# A nanobody against a RapH N-terminal domain-containing protein

Target, the RapH N-terminal domain-containing protein from Bacillus altitudinis: MASIPSPVVAIKINEWYKHIKRFNVKEAQKLREEVRKEINVMEEDEQAVLYFQLMEFRHQLMTDYVQPSKEPLEKSDYLKAIEGQGKKMSAIILF

Starting nanobody (numbered sequentially, not by an antibody scheme): DVQLQASGGGSVQAGGSLRLSCVASQNISSFRSVGWYRQVPGSQRERVALIIKGMTMYAGSVEGRFTISRDNAKNSIYLQMNNLKPEDSAVYYCRAYDGKSYWGQGTQVTVSS

Predicted structure:
Amino acid sequence: MASIPSPVVAIKINEWYKHIKRFNVKEAQKLREEVRKEINVMEEDEQAVLYFQLMEFRHQLMTDYVQPSKEPLEKSDYLKAIEGQGKKMSAIILF
Amino acid sequence: DVQLQASGGGSVQAGGSLRLSCVASQNISSFRSVGWYRQVPGSQRERVALIIKGMTMYAGSVEGRFTISRDNAKNSIYLQMNNLKPEDSAVYYCRAYDGKSYWGQGTQVTVSS
Repeated sequence: MASIPSPVVAIKINEWYKHIKRFNVKEAQKLREEVRKEINVMEEDEQAVLYFQLMEFRHQLMTDYVQPSKEPLEKSDYLKAIEGQGKKMSAIILF
Repeated sequence: DVQLQASGGGSVQAGGSLRLSCVASQNISSFRSVGWYRQVPGSQRERVALIIKGMTMYAGSVEGRFTISRDNAKNSIYLQMNNLKPEDSAVYYCRAYDGKSYWGQGTQVTVSS
């Protein structure tokens, strides 16, 4: 019933990305946790879900750069998402 | 008209595992999304796991413990539930979505401490 509109979550993913690009690890981690909670109660929107999964991947890359002690994120889930949503990568990048 | 039949519920001790199954009356590959929801009496039904366009999503409370999957050949959707906790006790419903929601009848999961 009380679902979050997908544009609201996408805006927060944009803020998360800004901190990832600047390597603001603490702020990025805080926003990641907020988005993970909100995405589960968000209106179904495959583009927003793809954007979230791309951002999870980017977050892991940031983490691996500063502390490379863990296995990289599995690319197979990312590739499956891209294959199923081929044209949506262009839309996500323009955010 | 799409019919979904859920099964696999039961009683288990905390730390145990269950596998839920949901069989659809038509090809599940044609749906925009398929998923599992759960409900305790007096609460709203909550999304537990979702497959949407080949992407999987999980509620934070079950991530790392539950796995959603599907088998198009068997027309089935599954939820593997590991390391179960008493808080996971609920009626579990499968859902298929194509612009309209189709719900299974539910299967009870009870986790005792």

Every structure and outcome here is computed, and none rests on a binding measurement.

## CDR2 and the target's helices

Design 1. Does T56N, in the binder's CDR2, improve predicted binding?

Result: Yes, and it becomes the parent, the design that further substitutions build on and are compared with. Thr56 made a backbone hydrogen bond to target Gln53, whereas Asn56 only grazes target Asn40. The pose shifts: binder Lys53 gains a salt bridge to target Glu46 and packs against target Leu50, while binder Arg32 settles against Glu46. Binder Met55 leaves those two residues, and binder Arg47 loses its bond to the target's Ile39 backbone. The benefit probably comes from this repositioning more than from any contact of the asparagine.

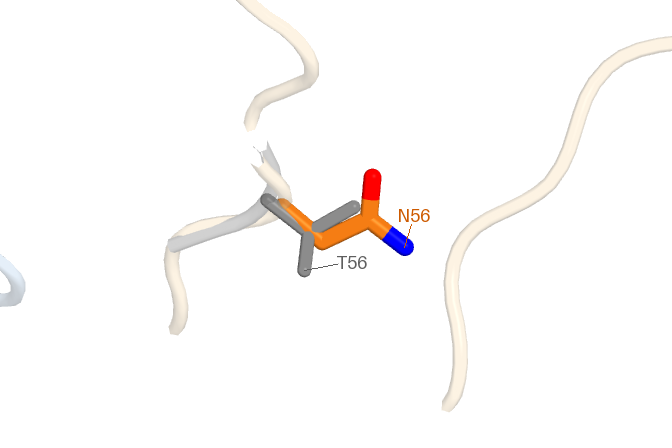
T56N, with the old side chain in gray and the new in orange; target residues would be blue, but none is close enough to be drawn. Each close-up shows one of several predicted models, with close polar atoms joined by dashes; some don't hold up in repeat predictions, and the text doesn't count them.

Design 2. Could M55L, also in CDR2, give the binder a tighter modelled hold?

Result: No, the predicted hold is looser, and the parent stays. Met55 lay against target Ile39, Val49 and Phe52; the branched leucine sits instead against Val49, Leu50 and Ile93. Some contacts form elsewhere, including a salt bridge from binder Glu63 to target Arg36, but binder Arg32 and Lys53 lose contacts gained in design 1. That rearrangement may be the cost.

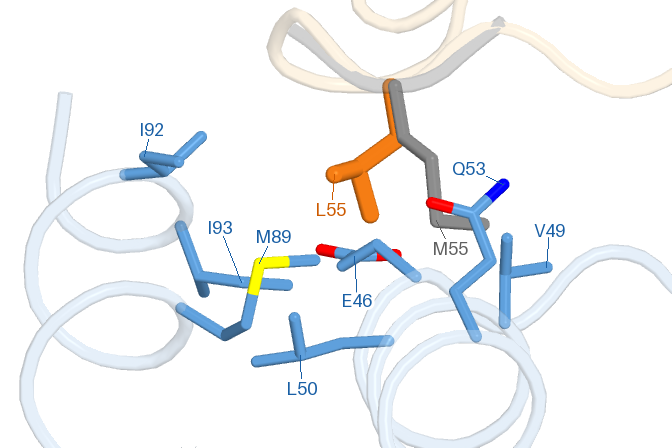
M55L, with target Glu46, Val49, Leu50, Gln53, Met89, Ile92 and Ile93.

Design 3. Is the K53L plus M55L variant of CDR2 predicted to strengthen or weaken binding?

Result: It is predicted to strengthen it, and both substitutions carry forward. Leu53 gives up lysine's salt bridge to target Glu46, but keeps the packing on Glu46 and Leu50 and the backbone hydrogen bond to Gln53, and adds Val49. Binder Leu55 now occupies methionine's patch of target Ile39, Val49 and Phe52. Only K53L separates this design from design 2, so with Leu55 present, leucine suits position 53 better than lysine, probably because the neighboring helix surface is largely nonpolar.

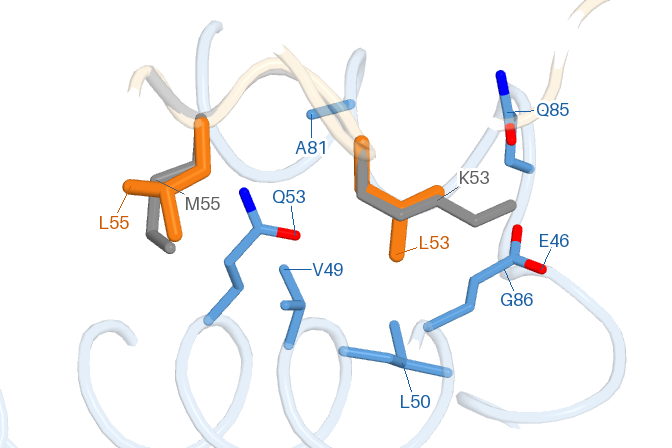
K53L and M55L, with target residues including Glu46, Val49, Leu50 and Gln53.

## CDR3 and CDR2 near the target's glutamates

Design 4. Does Y97P, in CDR3, improve predicted binding?

Result: No, it makes predicted binding far worse and is dropped. Tyr97 only brushed target Glu44, and Pro97 has no consistent contact with the target. So small a loss does not explain the outcome. Proline restricts the backbone and lacks an amide hydrogen, so it may disturb the loop near binder Arg95.

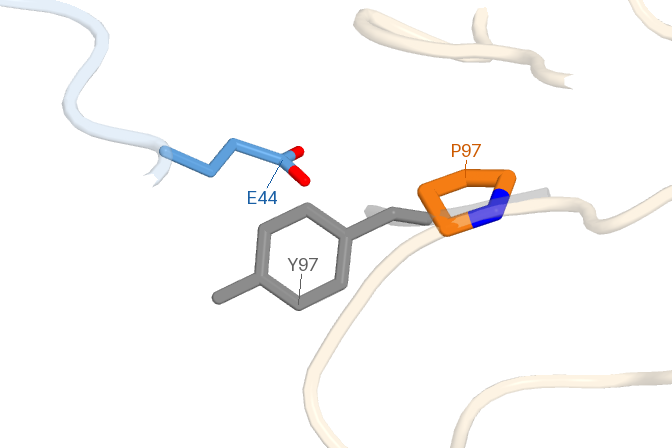
Y97P, with target Glu44.

Design 5. Could L53Y, in CDR2, tighten the modelled hold?

Result: No, the predicted hold is far looser, so Leu53 stays. Leucine fitted against target Glu46, Val49 and Leu50, with its backbone bonded to Gln53. With tyrosine, the binder cannot be placed reliably on the target. The large, rigid ring may not fit where an aliphatic side chain does.

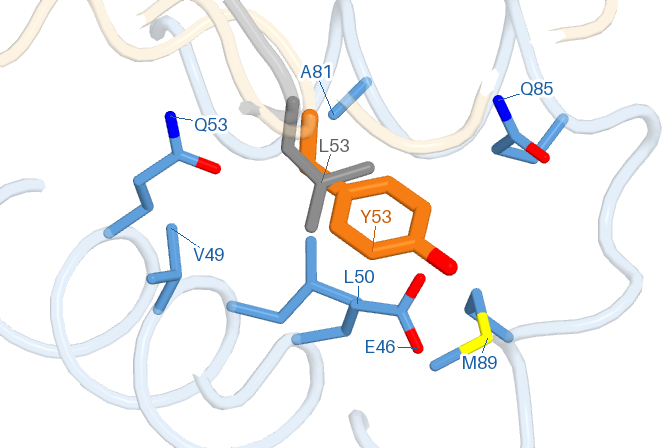
L53Y, with target residues including Glu46, Val49, Leu50 and Gln53.

## CDR1 and CDR2 at the target's Glu44 and Glu46

Design 6. Is the R32Y plus S33Y variant of CDR1 predicted to strengthen or weaken binding?

Result: It is predicted to weaken it greatly, and the parent stands. Binder Arg32 formed a salt bridge with target Glu46, and Ser33 a hydrogen bond with Glu44. The variant has no dependable pose. Losing a positive charge or crowding serine's small space could each be responsible.

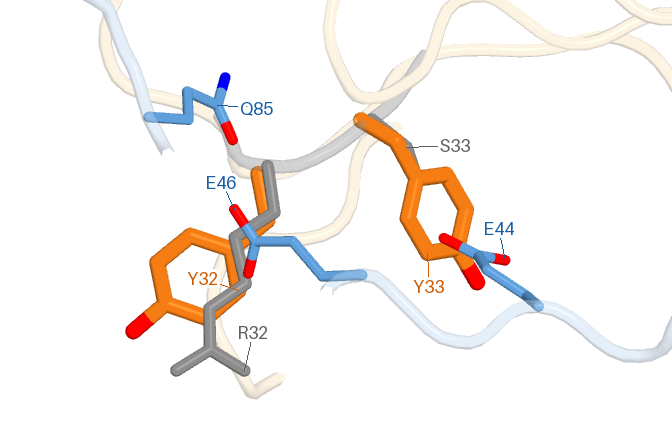
R32Y and S33Y laid onto the parent's pose, with target Glu44, Glu46 and Gln85.

Design 7. Does L50K, in CDR2, improve predicted binding?

Result: No, predicted binding is far worse, and lysine is not kept. Binder Leu50 packed against target Glu44, and the variant's placement is uncertain. A positive charge beside a glutamate looks attractive, but this position may need compact, nonpolar packing instead.

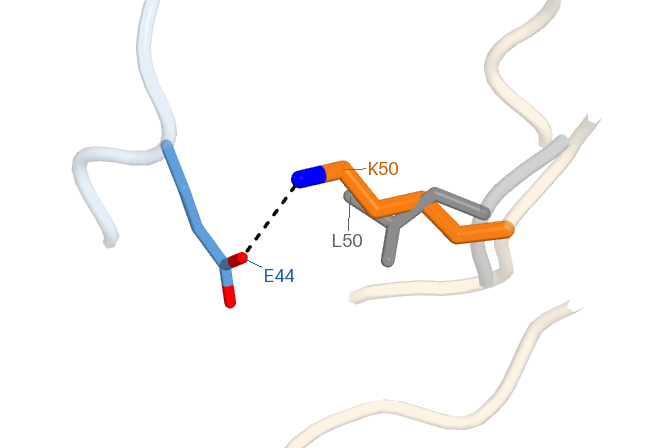
L50K, with target Glu44.

Design 8. Could I52N with L53A, both in CDR2, give a tighter modelled hold?

Result: No, a far looser hold is predicted, and neither is kept. Ile52 rested on target Glu44, Glu46 and Val49, and Leu53 on Glu46, Val49 and Leu50. No trustworthy pose emerges. Making one side chain polar and shortening the other probably strips away nonpolar packing, though their shares cannot be separated.

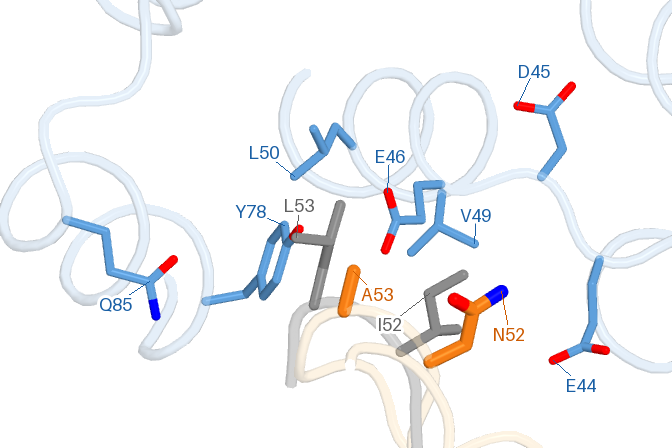
I52N and L53A, with target residues including Glu44, Glu46, Val49 and Leu50.

Design 9. Is S33N in CDR1 with I52H in CDR2 predicted to strengthen or weaken binding?

Result: It is predicted to weaken it sharply, leaving the parent in place. Binder Ser33 hydrogen-bonded to target Glu44, while Ile52 packed on Glu44, Glu46 and Val49. Both replacements are polar and could form hydrogen bonds, yet the complex is too uncertain to read contacts from. Either may fit poorly beside Glu44.

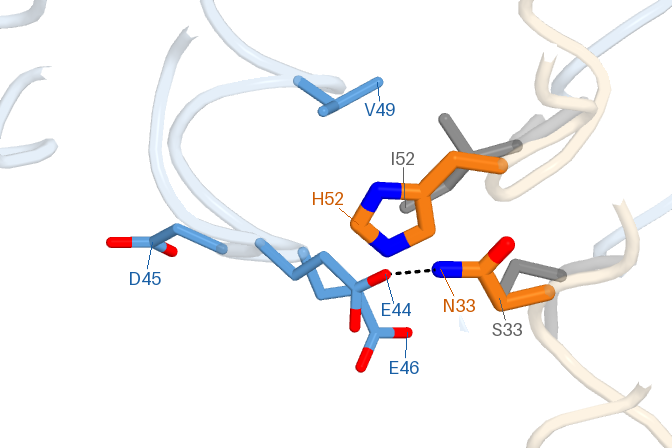
S33N and I52H, with target Glu44, Asp45, Glu46 and Val49.

## CDR1 and the surrounding loops

Design 10. Does R32A in CDR1 with Y97D in CDR3 improve predicted binding?

Result: No, it makes predicted binding far worse and is set aside. Alanine cannot reproduce Arg32's salt bridge to target Glu46, and aspartate puts a negative charge where Tyr97 skimmed target Glu44. There is no reliable pose, but both changes plausibly worsen the charge match with this acidic surface.

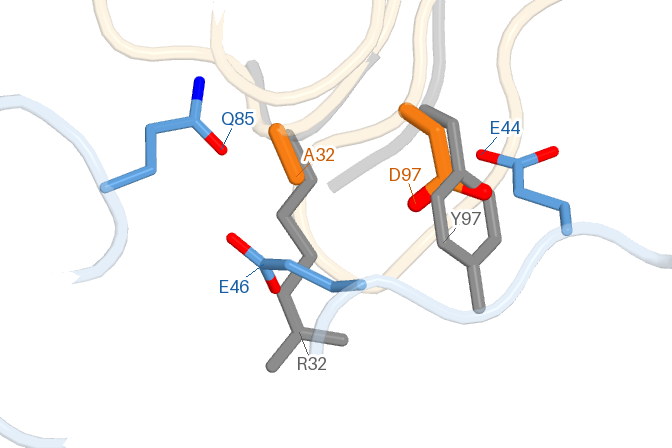
R32A and Y97D laid onto the parent's pose, with target Glu44, Glu46 and Gln85.

Design 11. Could R32H in CDR1 with Y58S in CDR2 tighten the modelled hold?

Result: No, the predicted hold is much looser, and the parent remains. Histidine is shorter than arginine and mostly uncharged, a poor replacement in the salt bridge to target Glu46. Binder Tyr58 bonded to target Asn40 through its backbone, which serine could also do, although the ring may support the loop. With no credible pose, the cause stays open.

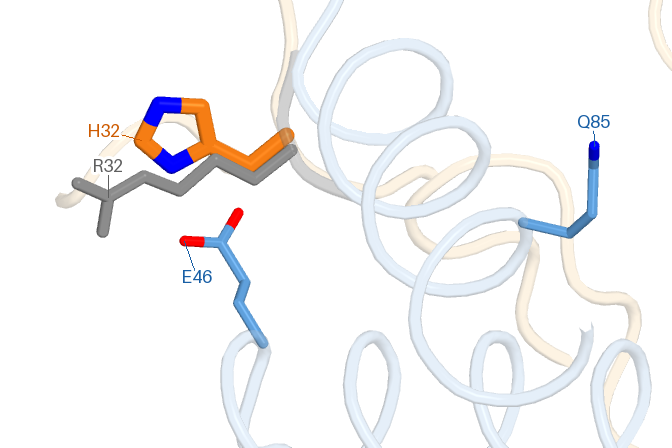
R32H, with target Glu46 and Gln85.

Design 12. Is the S29L variant of CDR1 predicted to strengthen or weaken binding?

Result: Neither; predicted binding stays about the same, and Ser29 is retained. Serine and leucine alike make no lasting contact with the target, so the added nonpolar surface apparently has nothing to pack against.

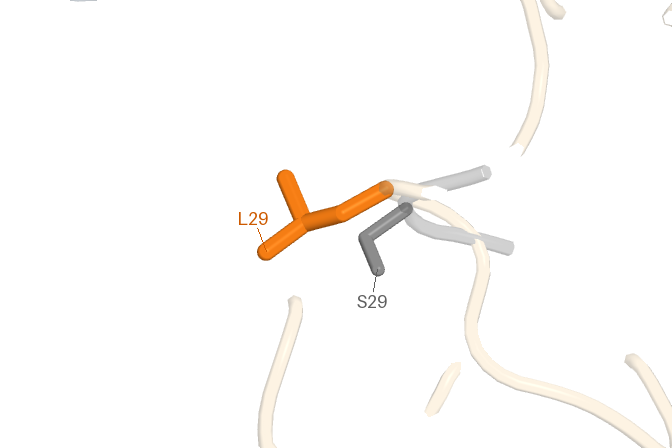
S29L, with no target residue near enough to be drawn.

## Around the target's Glu44

Design 13. Does L50Y with I52V, both in CDR2, improve predicted binding?

Result: No, predicted binding is far worse, and both are discarded. Binder Leu50 and Ile52 each packed on target Glu44, with Ile52 also reaching Glu46 and Val49. The variant finds no convincing pose. Tyrosine may crowd the site, valine may leave a gap, or both.

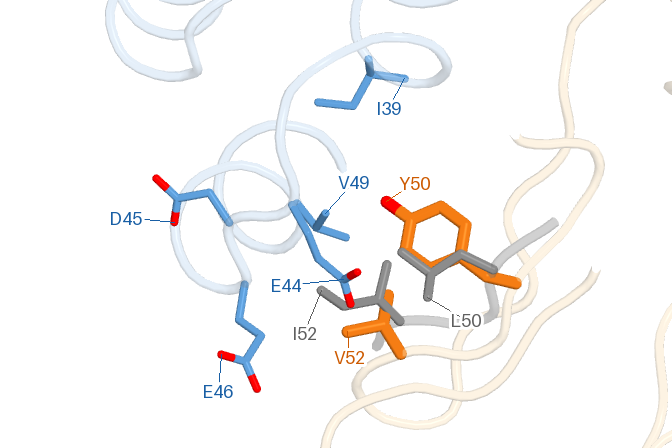
L50Y and I52V, with target Ile39, Glu44, Asp45, Glu46 and Val49.

Design 14. Could S33N in CDR1 with L50P in CDR2 give a tighter modelled hold?

Result: No, the predicted hold is looser, so the parent is unchanged. Binder Pro50 still packs on target Glu44. Asn33 hydrogen-bonds to Glu46 instead of serine's partner Glu44, which binder Tyr37 picks up. However, binder Arg47 and Met57 lose their contacts with target Asn40, and Leu55 leaves target Phe52. These losses seem to outweigh the new bonds.

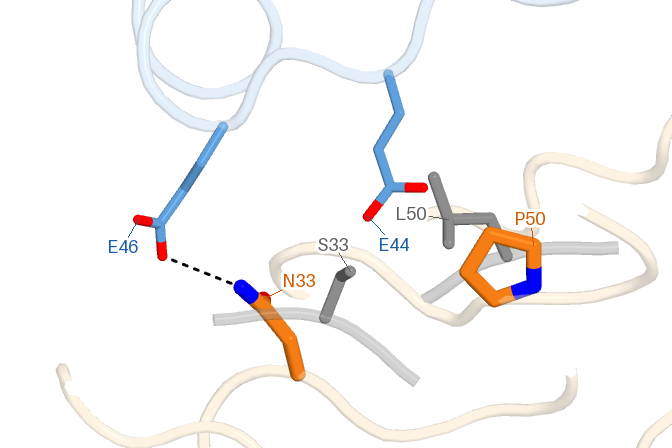
S33N and L50P, with target Glu44 and Glu46.

Design 15. Is I52L in CDR2 with Y97R in CDR3 predicted to strengthen or weaken binding?

Result: It is predicted to strengthen it, and this becomes the parent. Leu52 keeps isoleucine's packing on target Glu44, Glu46 and Val49, though binder Leu53 slips off Val49. Where tyrosine hardly reached Glu44, the long, positive Arg97 forms a salt bridge. That is an appealing explanation, but neither substitution is tested alone.

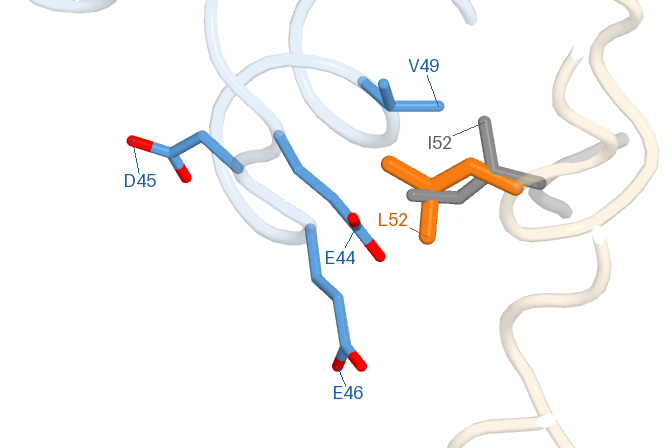
I52L, with target Glu44, Asp45, Glu46 and Val49.

Design 16. Does L52Y with L55M, both in CDR2, improve predicted binding?

Result: No, it makes predicted binding far worse and is not adopted. Tyr52 keeps leucine's contacts, adds target Asp45, and hydrogen-bonds to the backbone of Asp45 and Glu46. Met55 covers the same target patch as Leu55. Binder Leu53 regains target Val49, while binder Tyr58 loses its backbone bond to target Asn40. These contacts do not readily explain so large a decline.

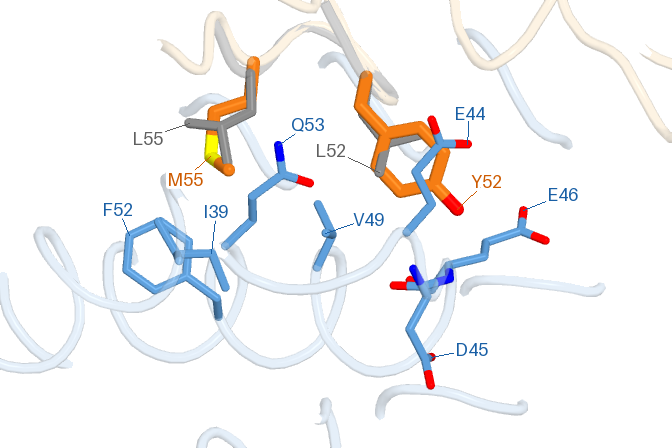
L52Y and L55M, with target residues including Ile39, Glu44, Asp45, Glu46, Val49 and Phe52.

Design 17. Could L50R, in CDR2, tighten the modelled hold?

Result: No, a far looser hold is predicted, and leucine stays. Binder Leu50 packed on target Glu44; with arginine, no pose can be trusted. As with lysine, a long, charged side chain may lack room here, especially with binder Arg95 and Arg97 already engaging that glutamate.

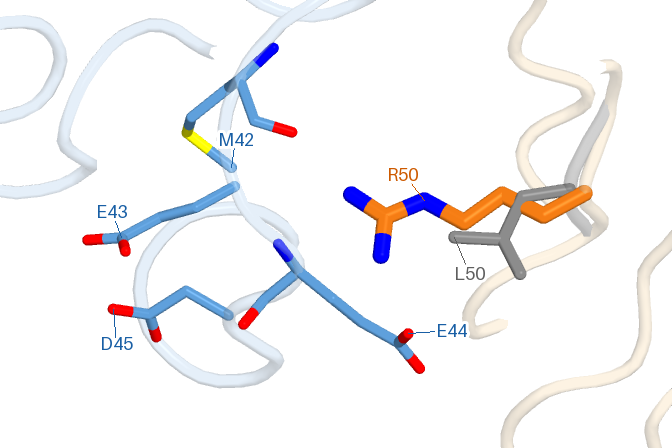
L50R laid onto the parent's pose, with target Met42, Glu43, Glu44 and Asp45.

## CDR2 against the target's Val49 and Leu50

Design 18. Is the L53V variant of CDR2 predicted to strengthen or weaken binding?

Result: Neither; predicted binding is about the same, and the parent is kept. Valine preserves leucine's packing on target Glu46 and Leu50 and its backbone bond to Gln53, and also touches Val49. The site seems to accept either branched aliphatic side chain.

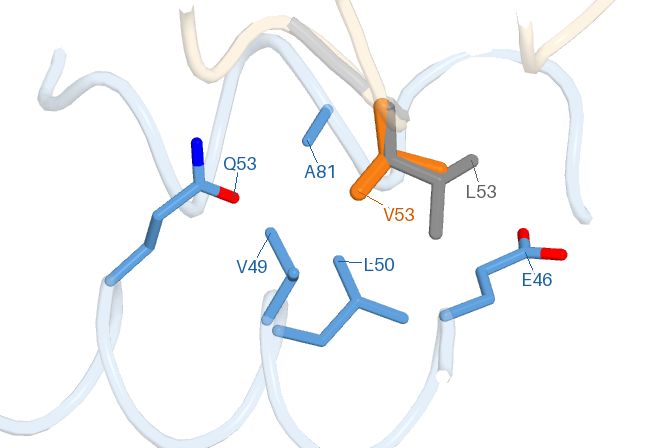
L53V, with target Glu46, Val49, Leu50, Gln53 and Ala81.

## What this target wants from a binder

The best design overall is design 15, carrying I52L, K53L, M55L, T56N and Y97R. It is predicted to bind far better than the starting nanobody, with moderate confidence in the modelled interface.

Final sequence: DVQLQASGGGSVQAGGSLRLSCVASQNISSFRSVGWYRQVPGSQRERVALILLGLNMYAGSVEGRFTISRDNAKNSIYLQMNNLKPEDSAVYYCRARDGKSYWGQGTQVTVSS

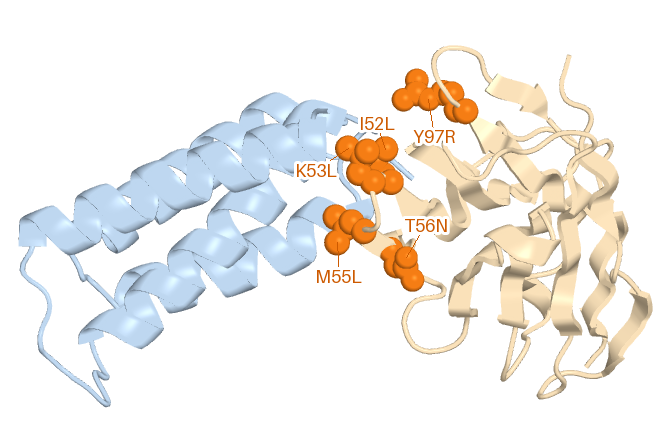
The final complex, with the target in pale blue, the binder in pale orange and the side chains that differ from the start as orange spheres.

The predictions favor well-placed positive and polar groups at the target's glutamates. Binder Arg95 and Arg97 pair with Glu44, the small Ser33 hydrogen-bonds to it, and Arg32 pairs with Glu46. Every design replacing Arg32 or Ser33 fares worse, although each also carries a second substitution.

In CDR2 they favor medium-sized aliphatic side chains: leucine at binder position 50 against Glu44, leucine or isoleucine at 52 against Glu44, Glu46 and Val49, and leucine or valine at 53 against Glu46 and target Leu50. Leucine at 55 covers target Ile39, Val49 and Phe52, but is favored only in company with the change at 53. Asn56 appears to help indirectly, through the pose. Binder Arg47, Met57 and Tyr58 complete the interface around target Asn40.

The predictions disfavor lysine or arginine at binder position 50, tyrosine at 53 and proline at 97, and paired substitutions that put polar or aromatic residues at 52 also fare badly. A nearby glutamate does not make every position suitable for a positive charge, and extra contacts do not guarantee better predicted binding.